# Substitutions in a nanobody designed against bacterial aspartate 1-decarboxylase

Target, aspartate 1-decarboxylase: MFRKVLHSKIHQAVVTEARPDYQGSLTIDANLLDQCGMRAHDAILVANCETGARFETYIFSGDRGSGVIGVNGAAAHLAKPGHRIIIIHWAYLDAKEAESHTPSVLLMNSDNTIREIVHHDLDRV

Starting binder, a 124-residue nanobody (VHH): QVQLQESGGGLVQAGGSLRLSCTVSGRTDGSYFMGWFRQAAGKGREFVAAMLLIGSSTYHTDSVKGRFTISKDSAKNTMYLQMNSLKPEDTAVYYCAHFRYADGIPKPEDVDNWGQGTQVTVSS

This is the structural model for those sequences.
């Protein structure tokens, strides 16, 4: 049996650009992707801290070290530059994999640098 | 506390140019905008242009689009408004503004911090 679990999360990144006429996606600085094990084209859930909107999209890789968080296509109606967002990445793990899995959370500074990497224990609050 | 200081206002003939500067002191946040509002005599303050502090996103009201350009120099903590092809209707006090979350056209109520204002007068 596979369980859908939190793989990793980018907590409160700031949207830096919007391209409503581009292909639907979220562009993310490749350094952030590397730090939390996200890859281009992976599916993500985005939650907008300012509006409460939630939407699913997929990842485009952005320039390393740029701090870019770009909302593309229809997503540009659901999050705007300056909004803080939460980027949630899922994994499908079997019971054995899930027992040893510790999701990573990137806590962000307002310049889209990493403030802290937190490793949550799924069985603790 | 964010503090804003404008400069560069003055008297100019129609068709001329001015560059306004806004120097920022205090701690800012990348989710904030820096921008310009203006107030003509007998009217409320209205949005002119803004730039998000993180990245390069800029916004201009329609009446100044193509004539005014907002930019920043992060090394000097300074925001600029380059005003070209000035018209008499651009005559106003221009205020530097620091604000968060513009849903739609920014309003004076959205502004957290104002500068003191600088007068721009465009003669015909």

The site comprised the target's strand residues V14, V15, E17, G82, H83 and R84 and its loop residues T16, E50, G67, P81 and S110 to N112. Nanobody positions are numbered sequentially along the chain. All structures and outcomes described here were computed, and none was measured experimentally.

In the starting model, the binder's CDR1 made a backbone hydrogen bond from G30 to target S110 and placed S31 against V14. In CDR2, L52 lay against target T16, P81 and G82, while I54 rested on V14, T16, D111 and N112, and S57 hydrogen-bonded to the T16 backbone. R100 of CDR3 stood near the target's like-charged R84. Each candidate was compared with the parent sequence, meaning the best design up to that point.

## 1. Candidate S57K

S57K was predicted to be strongly deleterious. In the parent, S57 of CDR2 hydrogen-bonded to the backbone of target T16, but with lysine no reliable binding mode emerged. A long, charged side chain probably could not reproduce a bond made at such close range. The starting design remained the parent sequence.

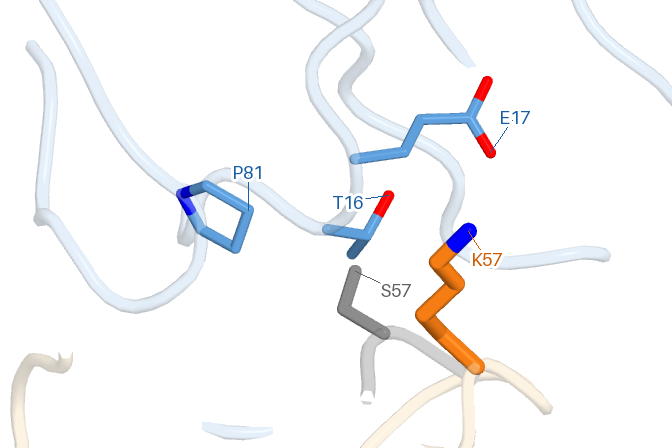
S57K near target T16, E17 and P81, with the old side chain in gray, the new one in orange and target residues in blue. In every panel, a dashed line is a polar contact in that particular model; some don't hold up in repeat predictions, and the text doesn't count them.

## 2. Candidate G30Y/S57T/Y101L

The combination G30Y/S57T/Y101L was predicted to be beneficial. Y30 retained the backbone hydrogen bond to target S110 and added packing against S110 and D111. T57 preserved the bond to the T16 backbone and also met P81, as suits a side chain bearing both a hydroxyl and a methyl group. L101, like the tyrosine before it, only grazed target H83, although the binder's neighbouring A102 gained a backbone hydrogen bond to that residue. The benefit could not be assigned to any one substitution, and all three were carried forward in the new parent sequence.

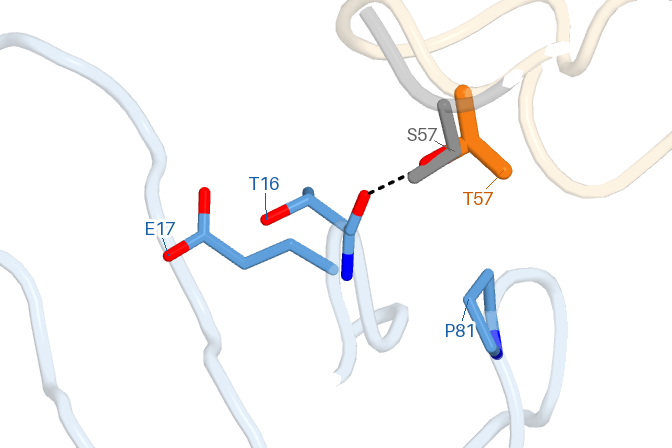
S57T beside target T16, E17 and P81.

## 3. Candidate D29L

A strongly deleterious effect was predicted for D29L. D29 of CDR1 had only marginal contact with target S110, yet the leucine variant could not be placed on the target with confidence. The contacts did not explain so large an effect, though the aspartate may have helped to shape the loop. D29 was retained.

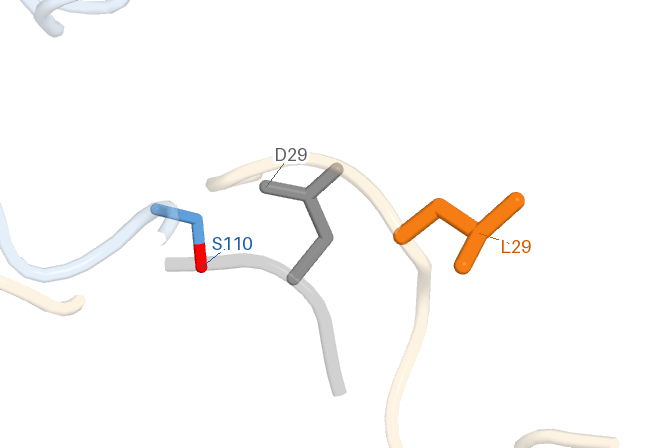
D29L near target S110, with the variant overlaid on the earlier design's pose.

## 4. Candidate Y30F/T57N/A102G

Y30F/T57N/A102G was predicted to be highly deleterious. F30 reproduced the tyrosine's contacts with target S110 and D111, and N57 still bonded to the T16 backbone and lay against P81. G102, however, lost the backbone hydrogen bond to H83 and had no stable contact with the target. Glycine may have loosened CDR3, but the three effects were not separated, and none of the substitutions was kept.

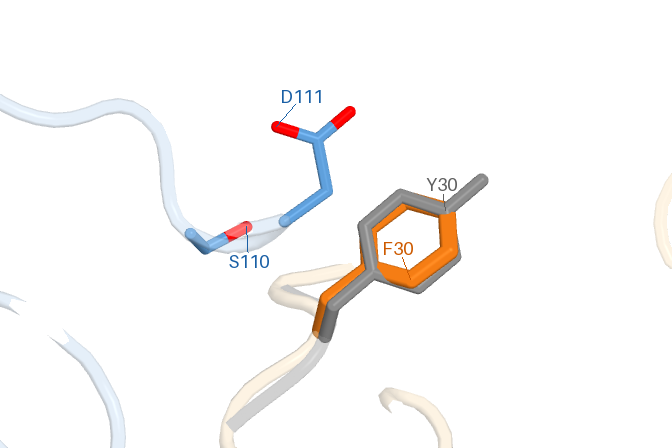
Y30F beside target S110 and D111.

## 5. Candidate Y30L

The predicted effect of Y30L was neutral. Leucine made the same backbone hydrogen bond to target S110 and the same packing against S110 and D111, while the binder's R100 gained contact with R84. An aromatic ring thus appeared unnecessary at this CDR1 position. The parent sequence kept Y30.

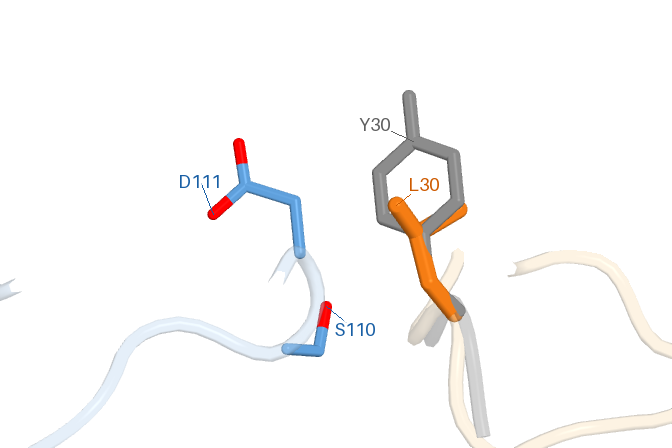
Y30L next to target S110 and D111.

## 6. Candidate A102L

A102L was predicted to be strongly beneficial. Alanine at this CDR3 position had contributed a backbone hydrogen bond to target H83. Leucine kept that bond and reached far enough to pack against E50. Although glutamate ends in a charge, its methylene groups offer nonpolar surface, and the gain plausibly came from covering more of the target without disturbing the backbone anchor. This candidate became the parent sequence.

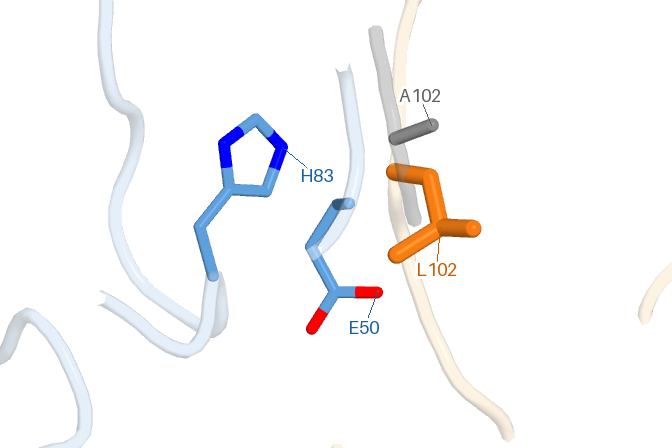
A102L with target E50 and H83.

## 7. Candidate L52E

For L52E, the prediction was strongly deleterious. L52 of CDR2 had covered target T16, P81 and G82, and its replacement left no credible model of the complex. That patch offers no positive charge to pair with a carboxylate, so burying glutamate there was probably costly. Leucine stayed in place.

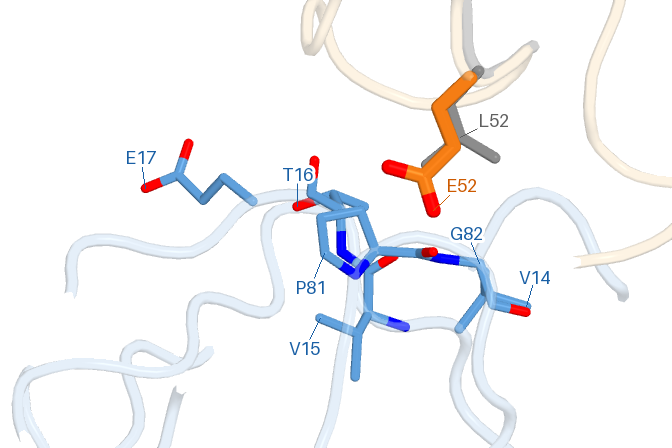
L52E, superimposed on the earlier design's pose, with target V14 to E17, P81 and G82.

## 8. Candidate Y30W/L52M/I54V

Together, Y30W/L52M/I54V were predicted to be highly deleterious, and the binder had no well-defined position on the target. The substitutions enlarged the residue against target S110 and D111, removed the branch from the one against T16, P81 and G82, and shortened the one spanning V14, T16, D111 and N112. All three remained hydrophobic, suggesting that shape mattered somewhere in this set. The parent sequence was unchanged.

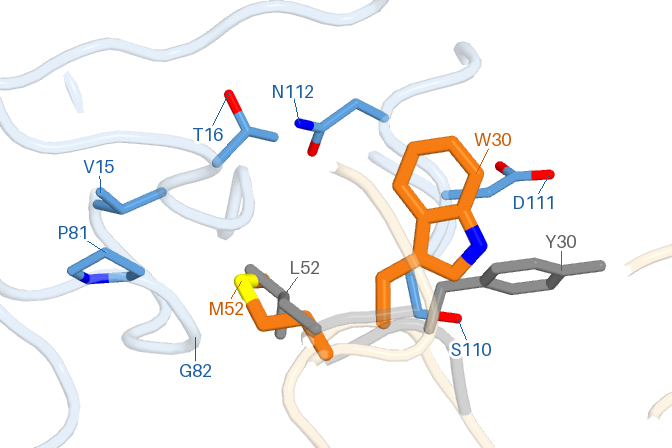
Y30W and L52M among target V15, T16, P81, G82 and S110 to N112.

## 9. Candidate S31L

S31L was predicted to be strongly deleterious. Serine at this CDR1 position had rested against target V14, and leucine contacted both V14 and R84. The binder's D29 also gained a hydrogen bond to S110, but I54 lost its packing against V14. The larger side chain may have crowded I54 away from a contact worth more than those it added. S31 was retained.

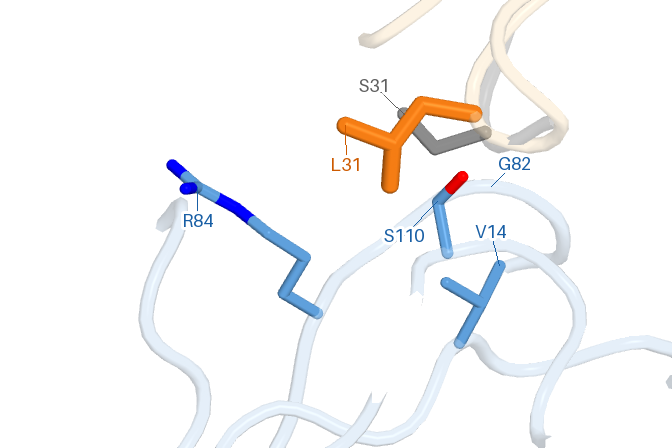
S31L near target V14, G82, R84 and S110.

## 10. Candidate Y30E/I54P/L102R

A highly deleterious outcome was predicted for Y30E/I54P/L102R, which yielded no dependable binding mode. E30 would have put a negative charge beside target D111, and P54 would have constrained CDR2 while removing the isoleucine that lay across V14, T16, D111 and N112. R102 might in principle have paired with E50, but it replaced the leucine packed there. The individual contributions were unresolved, and the set was discarded.

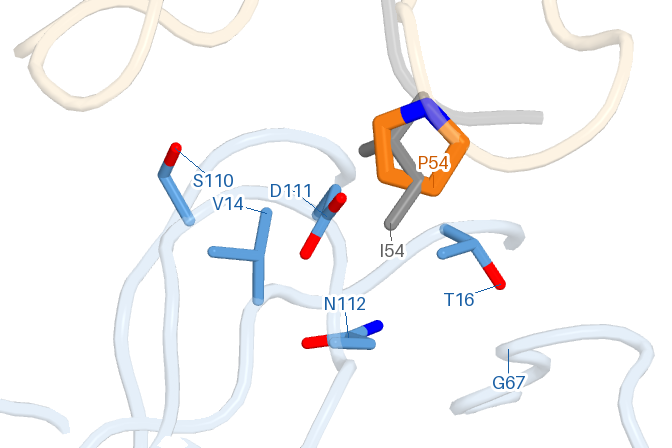
I54P with target V14, T16, G67 and S110 to N112.

## 11. Candidate R100Y

R100Y was predicted to be neutral. In the parent, R100 formed a salt bridge with target E50 and a hydrogen bond to the G82 backbone, but it also lay close to the positive R84. Tyrosine kept the bond to G82 and packed against E50 and G82, while the binder's L102 shifted its packing from E50 to H83. New packing and relief of repulsion may have offset the lost salt bridge. The parent sequence kept arginine.

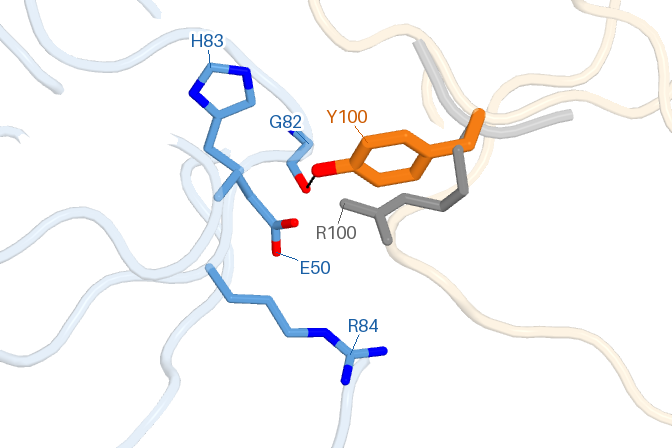
R100Y among target E50, G82, H83 and R84.

## 12. Candidate Y30W

On its own, Y30W had a neutral predicted effect. Tryptophan maintained the backbone hydrogen bond to target S110 and the packing against S110 and D111. As with leucine, the change in size made little difference, suggesting a fairly open position. W30 alone therefore did not account for the outcome of candidate 8. Y30 was retained.

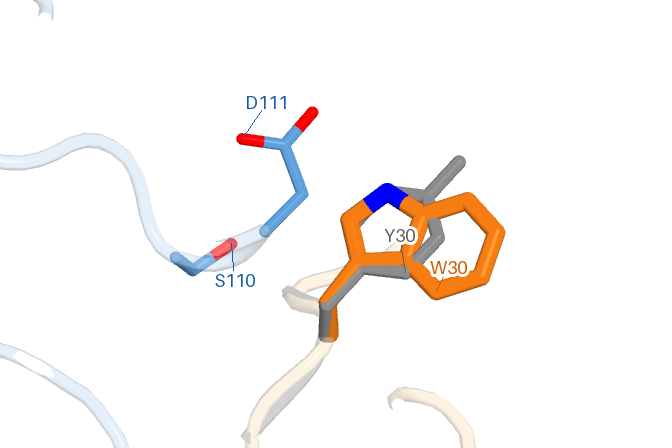
Y30W alongside target S110 and D111.

## 13. Candidate L52F/I54W/T57F

L52F/I54W/T57F was predicted to be strongly deleterious, with no convincing placement of the binder. The three parent residues all met target T16, and each was replaced by a larger aromatic one. The rings probably overfilled this part of the interface, and F57 also lacked a hydroxyl for the T16 backbone. No single substitution could be held responsible, and none was adopted.

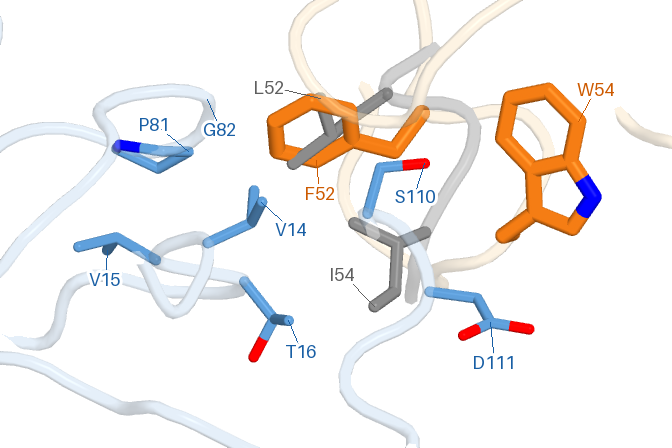
L52F and I54W, overlaid on the earlier design's pose, near target V14 to T16, P81, G82, S110 and D111.

## 14. Candidate Y30Q/L52H/L101Q

The prediction for Y30Q/L52H/L101Q was highly deleterious, and the complex could not be modelled reliably. More polar side chains replaced Y30 at target S110 and D111, L52 at T16, P81 and G82, and L101, which had only brushed P81 and H83. Given candidate 7, position 52 was a plausible cause, although this combination did not isolate it. The parent sequence stood.

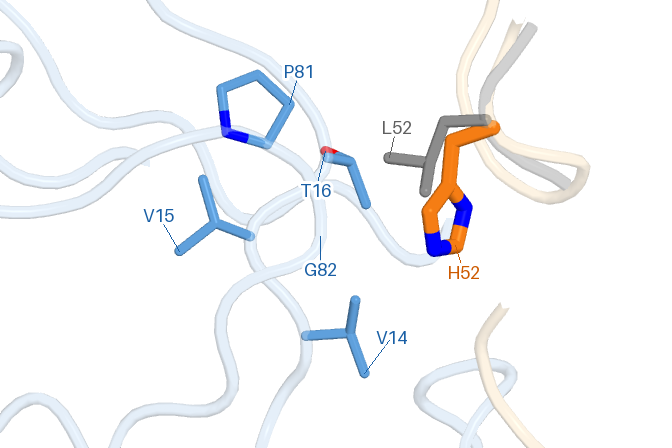
L52H placed on the earlier design's pose, with target V14 to T16, P81 and G82.

## 15. Candidate L52H

L52H alone was predicted to be strongly deleterious. The leucine's packing against target T16, P81 and G82 again gave way to an uncertain binding mode, so this substitution could have sufficed to explain candidate 14. A flat, polar imidazole probably matched the patch poorly in both shape and chemistry. It was not carried forward.

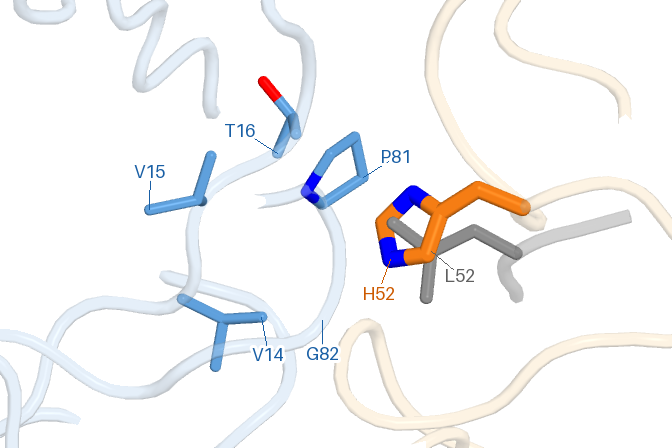
L52H beside target V14 to T16, P81 and G82.

## 16. Candidate L52M

L52M was predicted to be deleterious. Methionine still packed against target P81 and G82 but lost T16, and the binder's I54 lost contact with N112. A nonpolar side chain thus preserved the binding mode where glutamate and histidine had not, but leucine's branched shape apparently fitted better. The more severe outcome of candidate 8 presumably also involved I54V or the combined changes. L52 was kept.

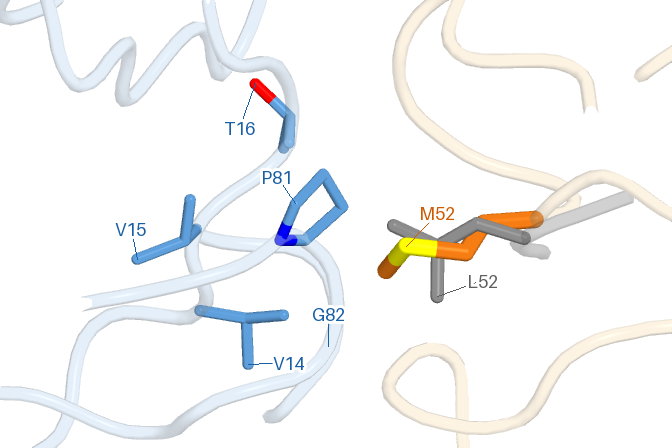
L52M next to target V14 to T16, P81 and G82.

## 17. Candidate S31R/I54L/T57L

S31R/I54L/T57L was predicted to be highly deleterious and gave no trustworthy pose. R31 would have brought bulk to target V14 and a positive charge near R84. L54 moved the branch point of the side chain lying on V14, T16, D111 and N112, and L57 removed the hydroxyl bonded to the T16 backbone. Any of these could have contributed, and the parent sequence was retained.

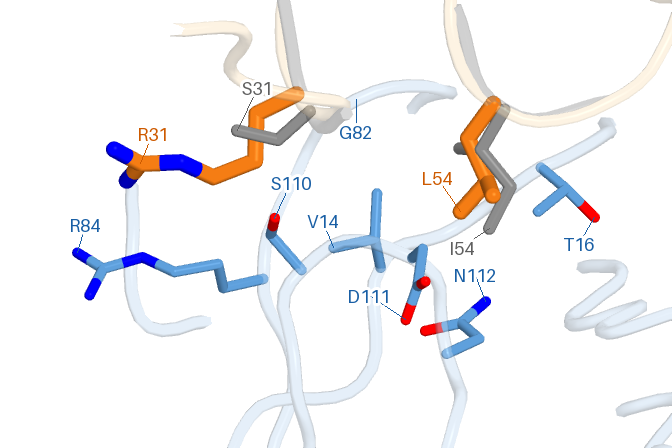
I54L and S31R among target V14, T16, G82, R84 and S110 to N112.

## 18. Candidate Y59W

A deleterious effect was predicted for Y59W. Y59 of CDR2 had made only glancing contact with target P81, and tryptophan made no persistent contact with the target. That small loss did not readily explain the outcome. Tyrosine was kept.

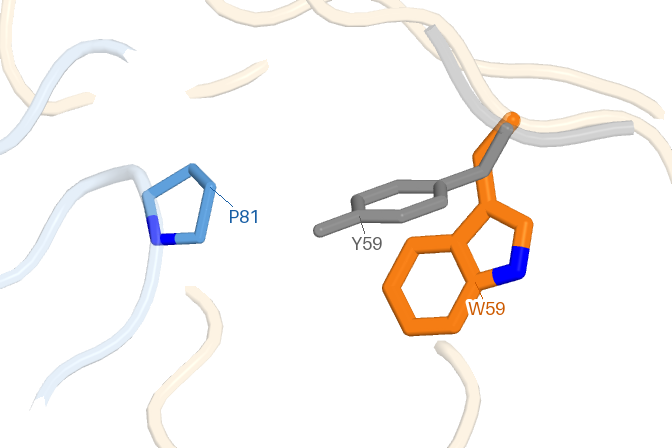
Y59W near target P81.

## Final design and preferences of the site

The best design was candidate 6, which carried G30Y/S57T/Y101L/A102L. It had a confidently modelled interface and was predicted to be a large improvement on the starting nanobody.

Final binder: QVQLQESGGGLVQAGGSLRLSCTVSGRTDYSYFMGWFRQAAGKGREFVAAMLLIGSTTYHTDSVKGRFTISKDSAKNTMYLQMNSLKPEDTAVYYCAHFRLLDGIPKPEDVDNWGQGTQVTVSS

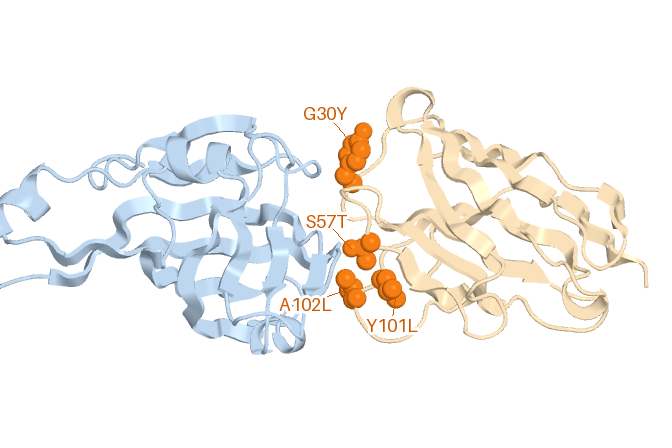
The whole final complex, with the target in pale blue, the binder in pale orange and the side chains that differ from the start as orange spheres.

The predictions favored a closely fitted CDR2, with branched hydrophobic residues over the target: L52 on T16, P81 and G82, and I54 on V14, T16, D111 and N112. Every replacement of L52 tested alone was unfavorable, whereas I54 was varied only in combinations, all of them unfavorable. Position 57 appeared to suit a small hydroxyl-bearing residue that could bond to the T16 backbone, with threonine also reaching P81.

In CDR3, the predictions favored leucine at position 102, which packed against target E50 while its backbone bonded to H83 and gave the only gain traceable to a single substitution. Position 100 accepted arginine or tyrosine, each engaging E50 and the G82 backbone. In CDR1, tyrosine, leucine and tryptophan served about equally at position 30 against S110 and D111, while position 31 did best with its small serine beside V14.

The predictions argued against charged or polar residues at binder position 52, lysine at 57, added bulk at 31 and several aromatic rings crowded around target T16. They also favored keeping D29 and Y59, whose replacements were unfavorable even though these residues scarcely met the target.